The binder covers a patch of helices and a connecting loop on a helix-turn-helix domain-containing protein from Hyphomicrobiales, where hydrophobic side chains lie among charged ones. Every structure and outcome here is computed, and none is measured.

Target sequence: MKPVPMLPDEIIRIKEAAFRAGVCVRTIRRWNQVHAIGRQSGAGAPLQISAIALEMVMEGDIAALERLRLNDRMHPDVRRYIDRVGVPL

Starting binder, a nanobody: QVQLQESGGGLVQPGGSLRLSCTASESISGIAIIGWYRQISGKERELVARIDNIEMTIDYSDSVKGRFTITRDNTKNTVYLQMNSLKRGDTAVYYCNAEVRRGGRSTDIWGQGTQVTVSS

Predicted complex (target, then binder):
């Protein structure tokens, strides 16, 4: 599965993702395995997680997640999450 | 809105098999939860089997475990329920259900239902 595209201002680390979602880091790793909401630049590098994709998974909005994966950031179904996170388009 | 079309119901003898199909009007990979419920005459609608695309799990009711199998074909936007070793107690209207979660709203979409009758 292709990782979701990310801009710098929306990248968060795994502990921040766990805090925002109210879950343990193991759950964040599982969501990443299932949905590819994060990326890693190499072995040992920190997991970079899309704050936008995280909100989508928290709500179970898989359709919006797939639109984000295709970089369809202007679609209203994606925009609502971008606005919620408070990051630039 | 997602629409669901069921097919494959009918009359079958005890011990027989049927396969139900549910075709969605949109990609089923984008639907949060999709599966089958049934309503036995005089009872409330009950879960039979479901696929959870958020957690990547499949759940069966205890009454059908080992006899029924839910599968999906994303290329055909279709979910199947293979029903083996059918019993008279499986006689019911079987409904396809999708739980669509978008923008913080959750909507249940139901098919029209297909009758399964297990009778000698």
């Amino acid at each position: 599965m292709k990782p979701v595209p990310m801009l710098p201002d929306e990248i968060i680390r795994i502990k921040e993702a766990a805090f925002r979602a109210g879950v343990c880091v193991r759950t964040i790793r599982r969501w990443n395995q299932v949905h590819a909401i994060g990326r890693q630049s190499g072995a040992g590098a920190p997991l970079q997680i899309s704050a936008i994709a995280l909100e989508m998974v928290m709500e179970g909005d898989i359709a919006a997640l797939e639109r984000l994966r295709l970089n369809d950031r202007m679609h209203p179904d994606v925009r609502r999450y971008i606005d919620r996170v408070g990051v630039p388009l | 809105q997602v629409q669901l079309q069921e097919s494959g119901g009918g009359l079958v003898q005890p011990g027989g098999s049927l396969r139900l199909s549910c075709t969605a009007s949109e990609s089923i990979s984008g639907i949060a939860i999709i599966g089958w419920y049934r309503q036995i005459s005089g009872k409330e609608r009950e879960l039979v089997a479901r696929i959870d695309n958020i957690e990547m799990t499949i759940d069966y009711s205890d009454s059908v475990k080992g006899r029924f199998t839910i599968t999906r074909d994303n290329t055909k936007n279709t979910v199947y329920l293979q029903m083996n070793s059918l019993k008279r107690g499986d006689t019911a209207v079987y409904y396809c259900n999708a739980e669509v979660r978008r923008g913080g709203r959750s909507t249940d979409i139901w098919g029209q239902g297909t009758q399964v009758t297990v009778s000698s």

Numbering runs sequentially along each chain. Swaps are always in the binder, within its loops CDR1, CDR2 and CDR3. Each variant is made from and compared with the reference, the best design so far.

## Variant 1

G103 in CDR3 makes backbone hydrogen bonds to target D61 and Y81. Does G to N at position 103 weaken or strengthen binding?

Prediction: Weakens. The starting design remains the reference. The variant has no reliable pose, so its contacts are unknown. Glycine's flexibility may suit the loop as it currently sits.

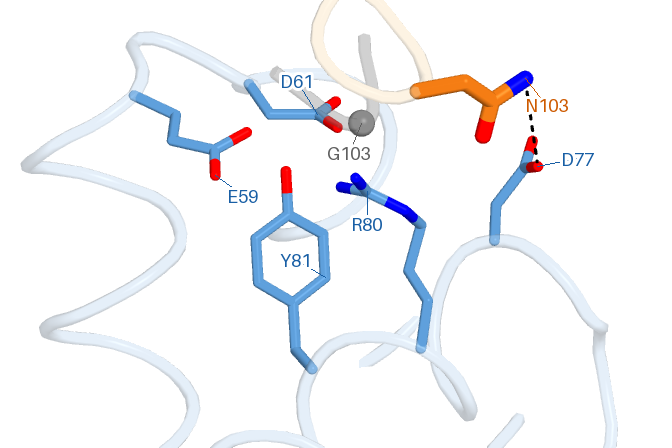
G to N at position 103 near target E59, D61, D77, R80 and Y81, with the old side chain gray, the new one orange and target residues blue. Here and below, any dashes link polar atoms that lie close in one sampled model; only those that persist from model to model count as bonds in the text.

## Variant 2

M56 in CDR2 rests against target V34. What is the impact of M to G at position 56 on binding strength?

Prediction: Binding strength increases, and this becomes the reference. G56 only grazes V34, so added contact cannot explain the gain. Less bulk or a freer backbone may help CDR2 settle.

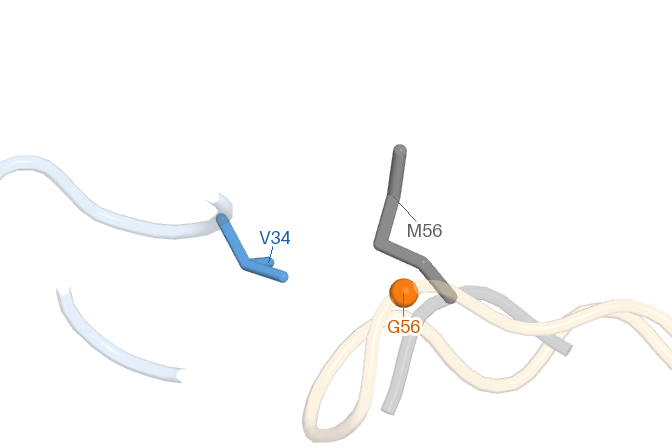
M to G at position 56, beside target V34.

## Variant 3

E55 in CDR2 forms a salt bridge with target R30 and a hydrogen bond to target W31. Which way does affinity move with E to A at position 55?

Prediction: Downward, so E55 stays. Alanine merely brushes target R30 and V34. Losing the carboxylate removes the charge pairing and hydrogen bond, which probably explains the drop.

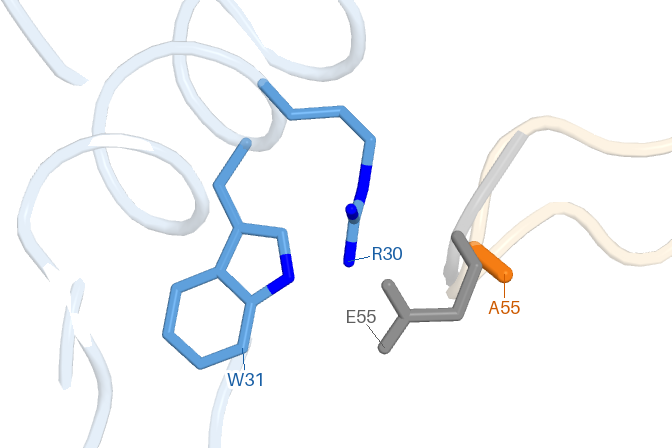
E to A at position 55, with target R30 and W31.

## Variant 4

S29 in CDR1 grazes target I62, and R101 in CDR3 lies against target G60. Do S to R at position 29 and R to W at position 101 together enhance affinity?

Prediction: No, it is greatly diminished, and neither swap is kept. No dependable pose emerges. Either bulky newcomer could fit poorly, but their effects cannot be separated.

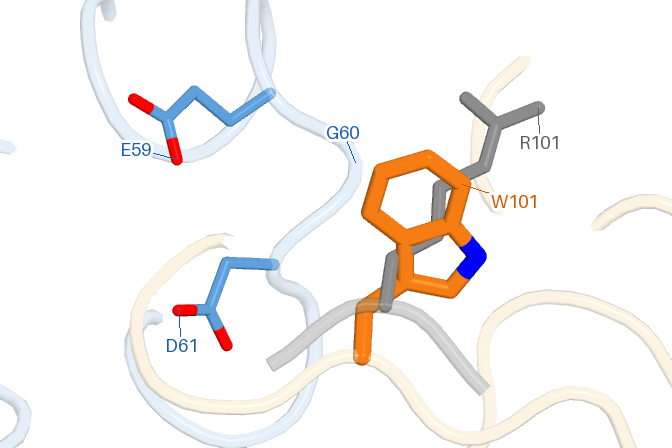
R to W at position 101, with target E59, G60 and D61.

## Variant 5

G56 lightly touches target V34, while R102 in CDR3 skims target D61 and A63. Consider G to M at position 56 with R to K at position 102. Does the pair raise, lower or preserve binding?

Prediction: Lowers it sharply, and the reference stands. The binder's placement is uncertain. Restoring methionine undoes an earlier gain, and lysine may add to the cost.

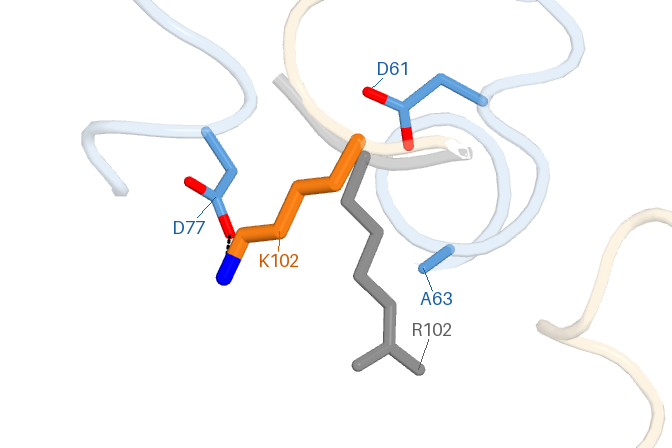
R to K at position 102, with target D61, A63 and D77.

## Variant 6

N53 in CDR2 has glancing contact with target V34, H35 and I62. With N to D at position 53, does the binder hold on any differently?

Prediction: Yes, it loses much of its hold, so N53 stays. There is no trustworthy pose to inspect. A new negative charge may be unwelcome near the target loop around acidic E59 and D61.

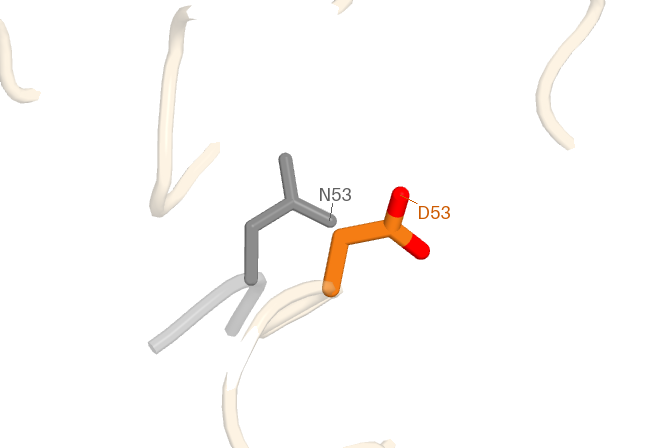
N to D at position 53, laid onto the earlier design's pose, with no target residue close enough to draw.

## Variant 7

R102 makes only faint contact with target D61 and A63. Does R to Y at position 102 weaken or strengthen binding?

Prediction: Weakens it greatly, and the swap is dropped. With the pose unresolved, contacts offer no explanation. A rigid ring may fit this part of the loop poorly.

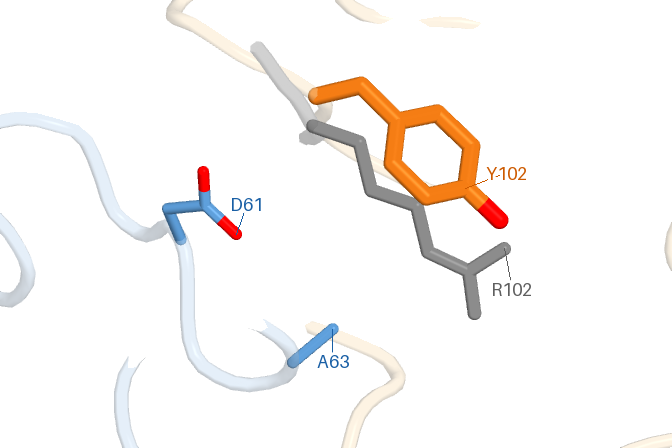
R to Y at position 102, with target D61 and A63.

## Variant 8

V100 in CDR3 has no consistent contact with the target. What does V to K at position 100 do to binding strength?

Prediction: Binding strength increases, giving a new reference. K100 has no consistent contact either, but the binder shifts. Its S29 gains a backbone-to-backbone hydrogen bond with target I62. Binder N53 takes over from I54 against target G60 and I62, and binder R101 leaves G60. The benefit seems indirect, perhaps arising from a change in the shape of CDR3.

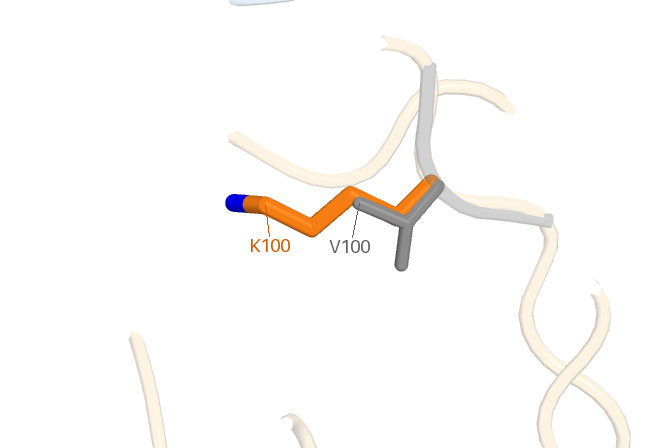
V to K at position 100, with the old binder laid onto the new pose and no target residue close enough to draw.

## Variant 9

E55 still bonds with target R30 and W31, while G103 now makes a backbone hydrogen bond to target E59. Which way does affinity move with E to M at position 55 and G to S at position 103?

Prediction: Steeply downward, and both are discarded. S103 retains the backbone bond, but M55 manages only a backbone hydrogen bond to R30. Binder I54 replaces N53 against target G60, and binder R101 meets E59. The lost carboxylate is a likely cause, though serine may contribute.

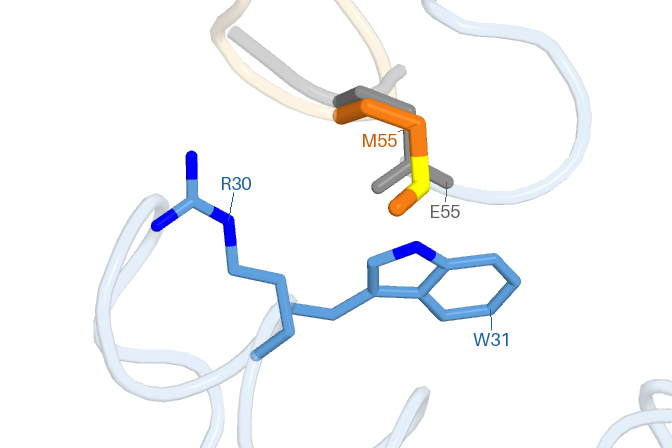
E to M at position 55, with target R30 and W31.

## Variant 10

I54 in CDR2 leans on target W31 and makes a backbone hydrogen bond to target H35. G103 has its backbone bond to target E59. Do I to V at position 54 and G to N at position 103 enhance affinity over the reference?

Prediction: Yes, enhanced, and both carry forward. V54 preserves isoleucine's contacts, while N103 keeps the backbone bond and adds a hydrogen bond to target R84. The same asparagine swap hurts in variant 1, so the shifted pose may be what puts R84 within reach. Neither swap can take sole credit.

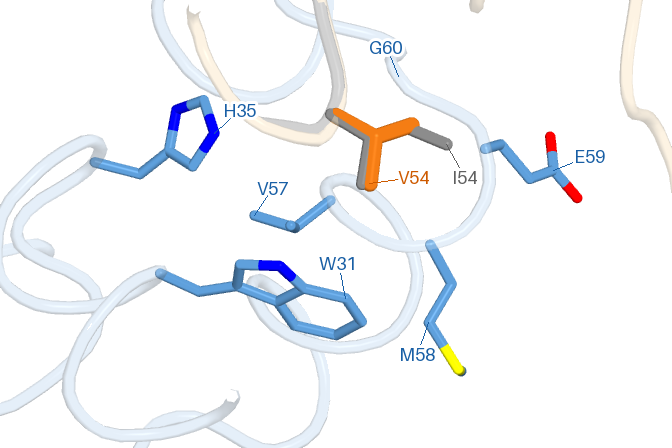
I to V at position 54, with target W31, H35 and V57 through G60.

## Variant 11

S27 in CDR1 has no lasting target contact, and R102 lies against target R80 despite their like charges. Consider S to I at position 27 with R to E at position 102. Is binding raised, lowered or preserved?

Prediction: Roughly preserved, so the reference is unchanged. I27 brushes target A63, and E102 forms a salt bridge with R80. The cost of stripping water from the charges may cancel the bridge's benefit, or the swaps may offset each other.

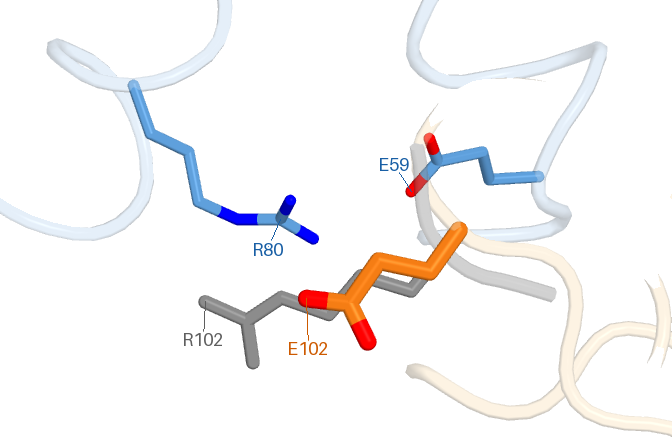
R to E at position 102, with target E59 and R80.

## Variant 12

R102 again starts alongside target R80. With R to K at position 102 alone, does the binder hold on any differently?

Prediction: Yes, its hold is far weaker, and arginine stays. K102 forms a salt bridge with target D77, and the pose moves. Binder V54 and R101 meet target G60, with V54 also reaching target I62. Binder N53 loses its packing there, and S29 loses its backbone bond to I62. The new bridge may draw the binder out of a better arrangement.

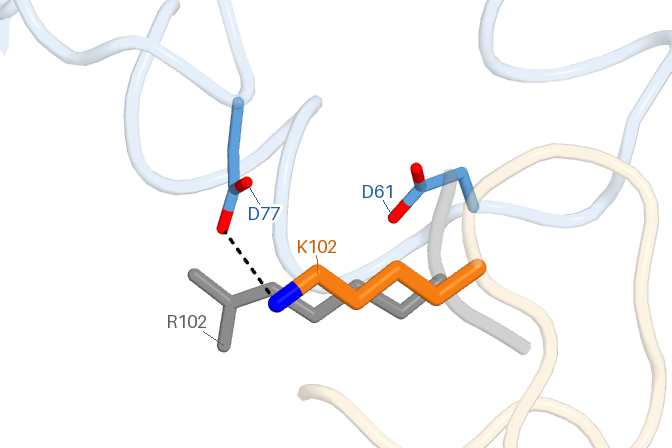
R to K at position 102, with target D61 and D77 and the old binder laid onto the new pose.

## Variant 13

N103 hydrogen-bonds to target R84 and, through its backbone, to target E59. Does N to Y at position 103 weaken or strengthen binding?

Prediction: Weakens, so N103 is retained. Tyrosine rests against R84 but makes neither bond. Ring packing appears to be a poor substitute for hydrogen bonding at this charged spot.

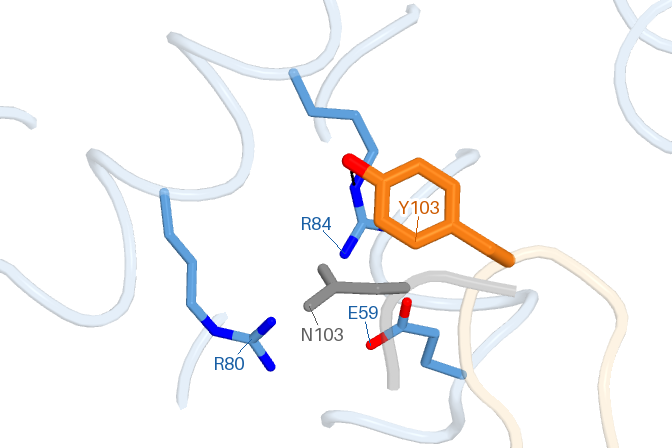
N to Y at position 103, with target E59, R80 and R84.

## Variant 14

E55 pairs with the charge of target R30 and hydrogen-bonds to target W31. How does E to N at position 55 affect binding strength?

Prediction: Binding strength decreases greatly, and the swap is rejected. N55 keeps a hydrogen bond to W31 but loses the salt bridge. This suggests that the position needs glutamate's charge, and perhaps its reach.

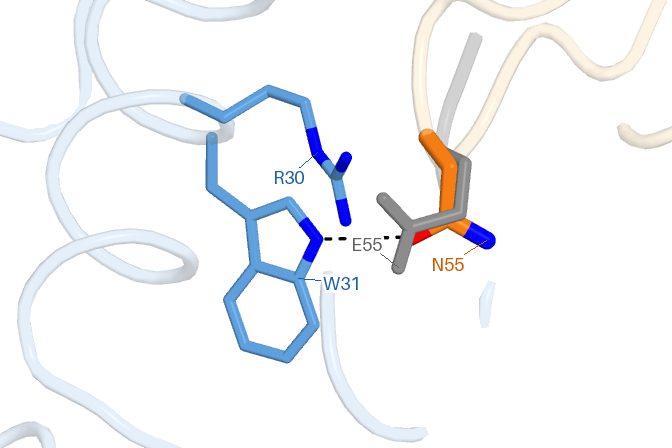
E to N at position 55, with target R30 and W31.

## Variant 15

S27 still lacks a steady partner, and R101 sits against target E59. Where does affinity go with S to T at position 27 and R to Y at position 101?

Prediction: Far downward, leaving the reference in place. The variant cannot be positioned with confidence. Losing a positive charge beside E59 is a plausible cause, but neither swap is tested alone.

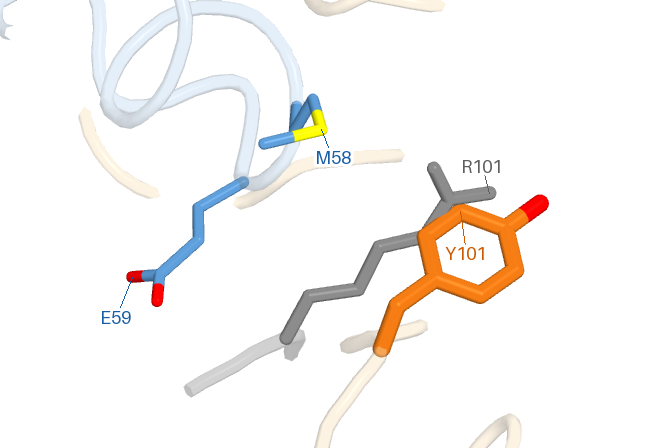
R to Y at position 101, laid onto the earlier design's pose, with target M58 and E59.

## Variant 16

S27 has no stable contact, while the backbone of S29 hydrogen-bonds to the backbone of target I62 and A63. Do S to D at position 27 and S to M at position 29 enhance affinity?

Prediction: Yes, enhanced, and this becomes the reference. M29 keeps the backbone bonds and adds packing against I62 and A63, while D27 just grazes A63. Covering these nonpolar side chains may explain the gain, although aspartate could share the credit.

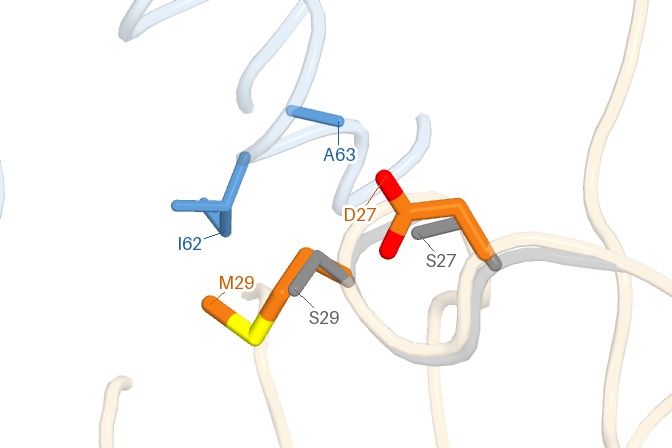
S to M at position 29 and S to D at position 27, with target I62 and A63.

## Variant 17

V54 contacts target W31 and makes a backbone hydrogen bond to target H35. Consider V to L at position 54. Does it raise, lower or preserve binding?

Prediction: Lowers it greatly, so valine stays. L54 keeps those contacts and reaches target V57, but binder R101 loses a hydrogen bond to the backbone of target M58. Leucine branches farther from the backbone than valine or isoleucine, a shape that may disturb the surrounding fit.

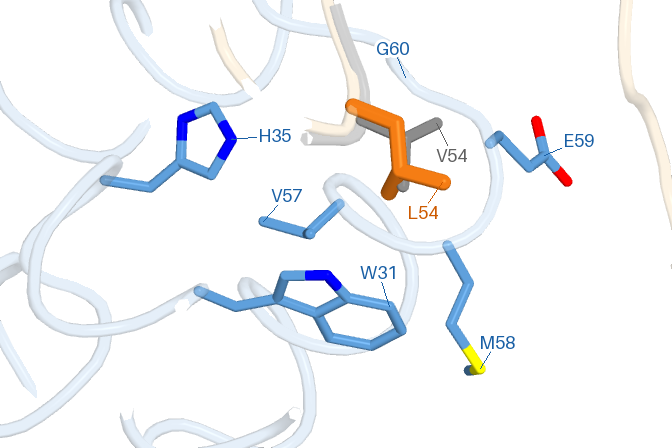
V to L at position 54, with target W31, H35 and V57 through G60.

## Variant 18

G30 in CDR1 skims target G60, D61 and A63, and G104 in CDR3 grazes target E59. With G to N at position 30 and G to L at position 104, does the binder's hold change?

Prediction: Yes, it loosens greatly, and neither swap is kept. N30 presses against A63, while L104 hardly meets E59. The pose shifts, bringing binder A32 and V54 onto G60 and binder R101 into a salt bridge with E59. Binder M29 loses its backbone bonds to target I62 and A63 and its packing on I62. Added bulk at either glycine may dislodge CDR1.

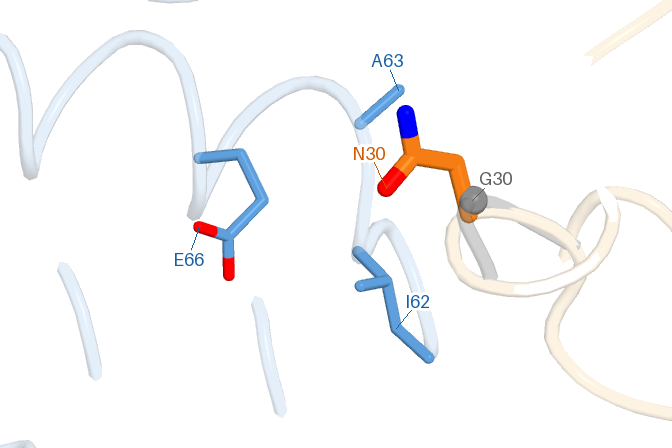
G to N at position 30, with target I62, A63 and E66 and the old binder laid onto the new pose.

## What the target favors

Variant 16 is the best design overall, predicted to bind far better than the start and with a confidently modelled interface. Its changed residues are D27, M29, V54, G56, K100 and N103.

Final sequence: QVQLQESGGGLVQPGGSLRLSCTASEDIMGIAIIGWYRQISGKERELVARIDNVEGTIDYSDSVKGRFTITRDNTKNTVYLQMNSLKRGDTAVYYCNAEKRRNGRSTDIWGQGTQVTVSS

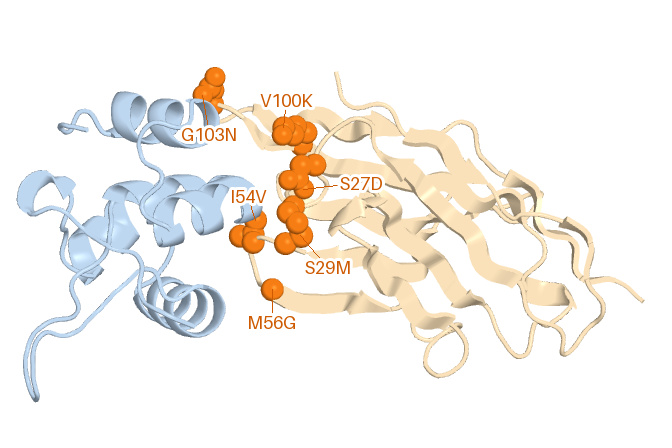
The final complex, with the target pale blue, the binder pale orange and side chains that differ from the start as orange spheres.

In CDR2, the predictions favor glutamate at 55 to engage target R30 and W31, and compact valine at 54 against W31. They favor neutral asparagine at 53 over target G60 and I62, with the backbones of binder 53 and 54 bonding to target H35. In CDR1, they favor hydrophobic M29, introduced together with D27, pairing its backbone with target I62 and A63 and covering their side chains.

In CDR3, the favored arrangement has R101 beside target M58 and E59, R102 along target R80, and small, polar N103 bonding to target E59 and R84. Glutamate at 102 appears tolerable, at least alongside I27. G56 and K100 each improve predicted binding with little or no direct contact.

The predictions argue against removing the charge at 55, adding a negative one at 53, or placing leucine at 54 or lysine at 102. Every variant with an aromatic residue at 101, 102 or 103 fares worse, as does the one replacing glycines 30 and 104, though the evidence for 30, 101 and 104 comes only from paired swaps. A new salt bridge or extra packing is not favored when it costs the existing hydrogen bonds to the target's backbone.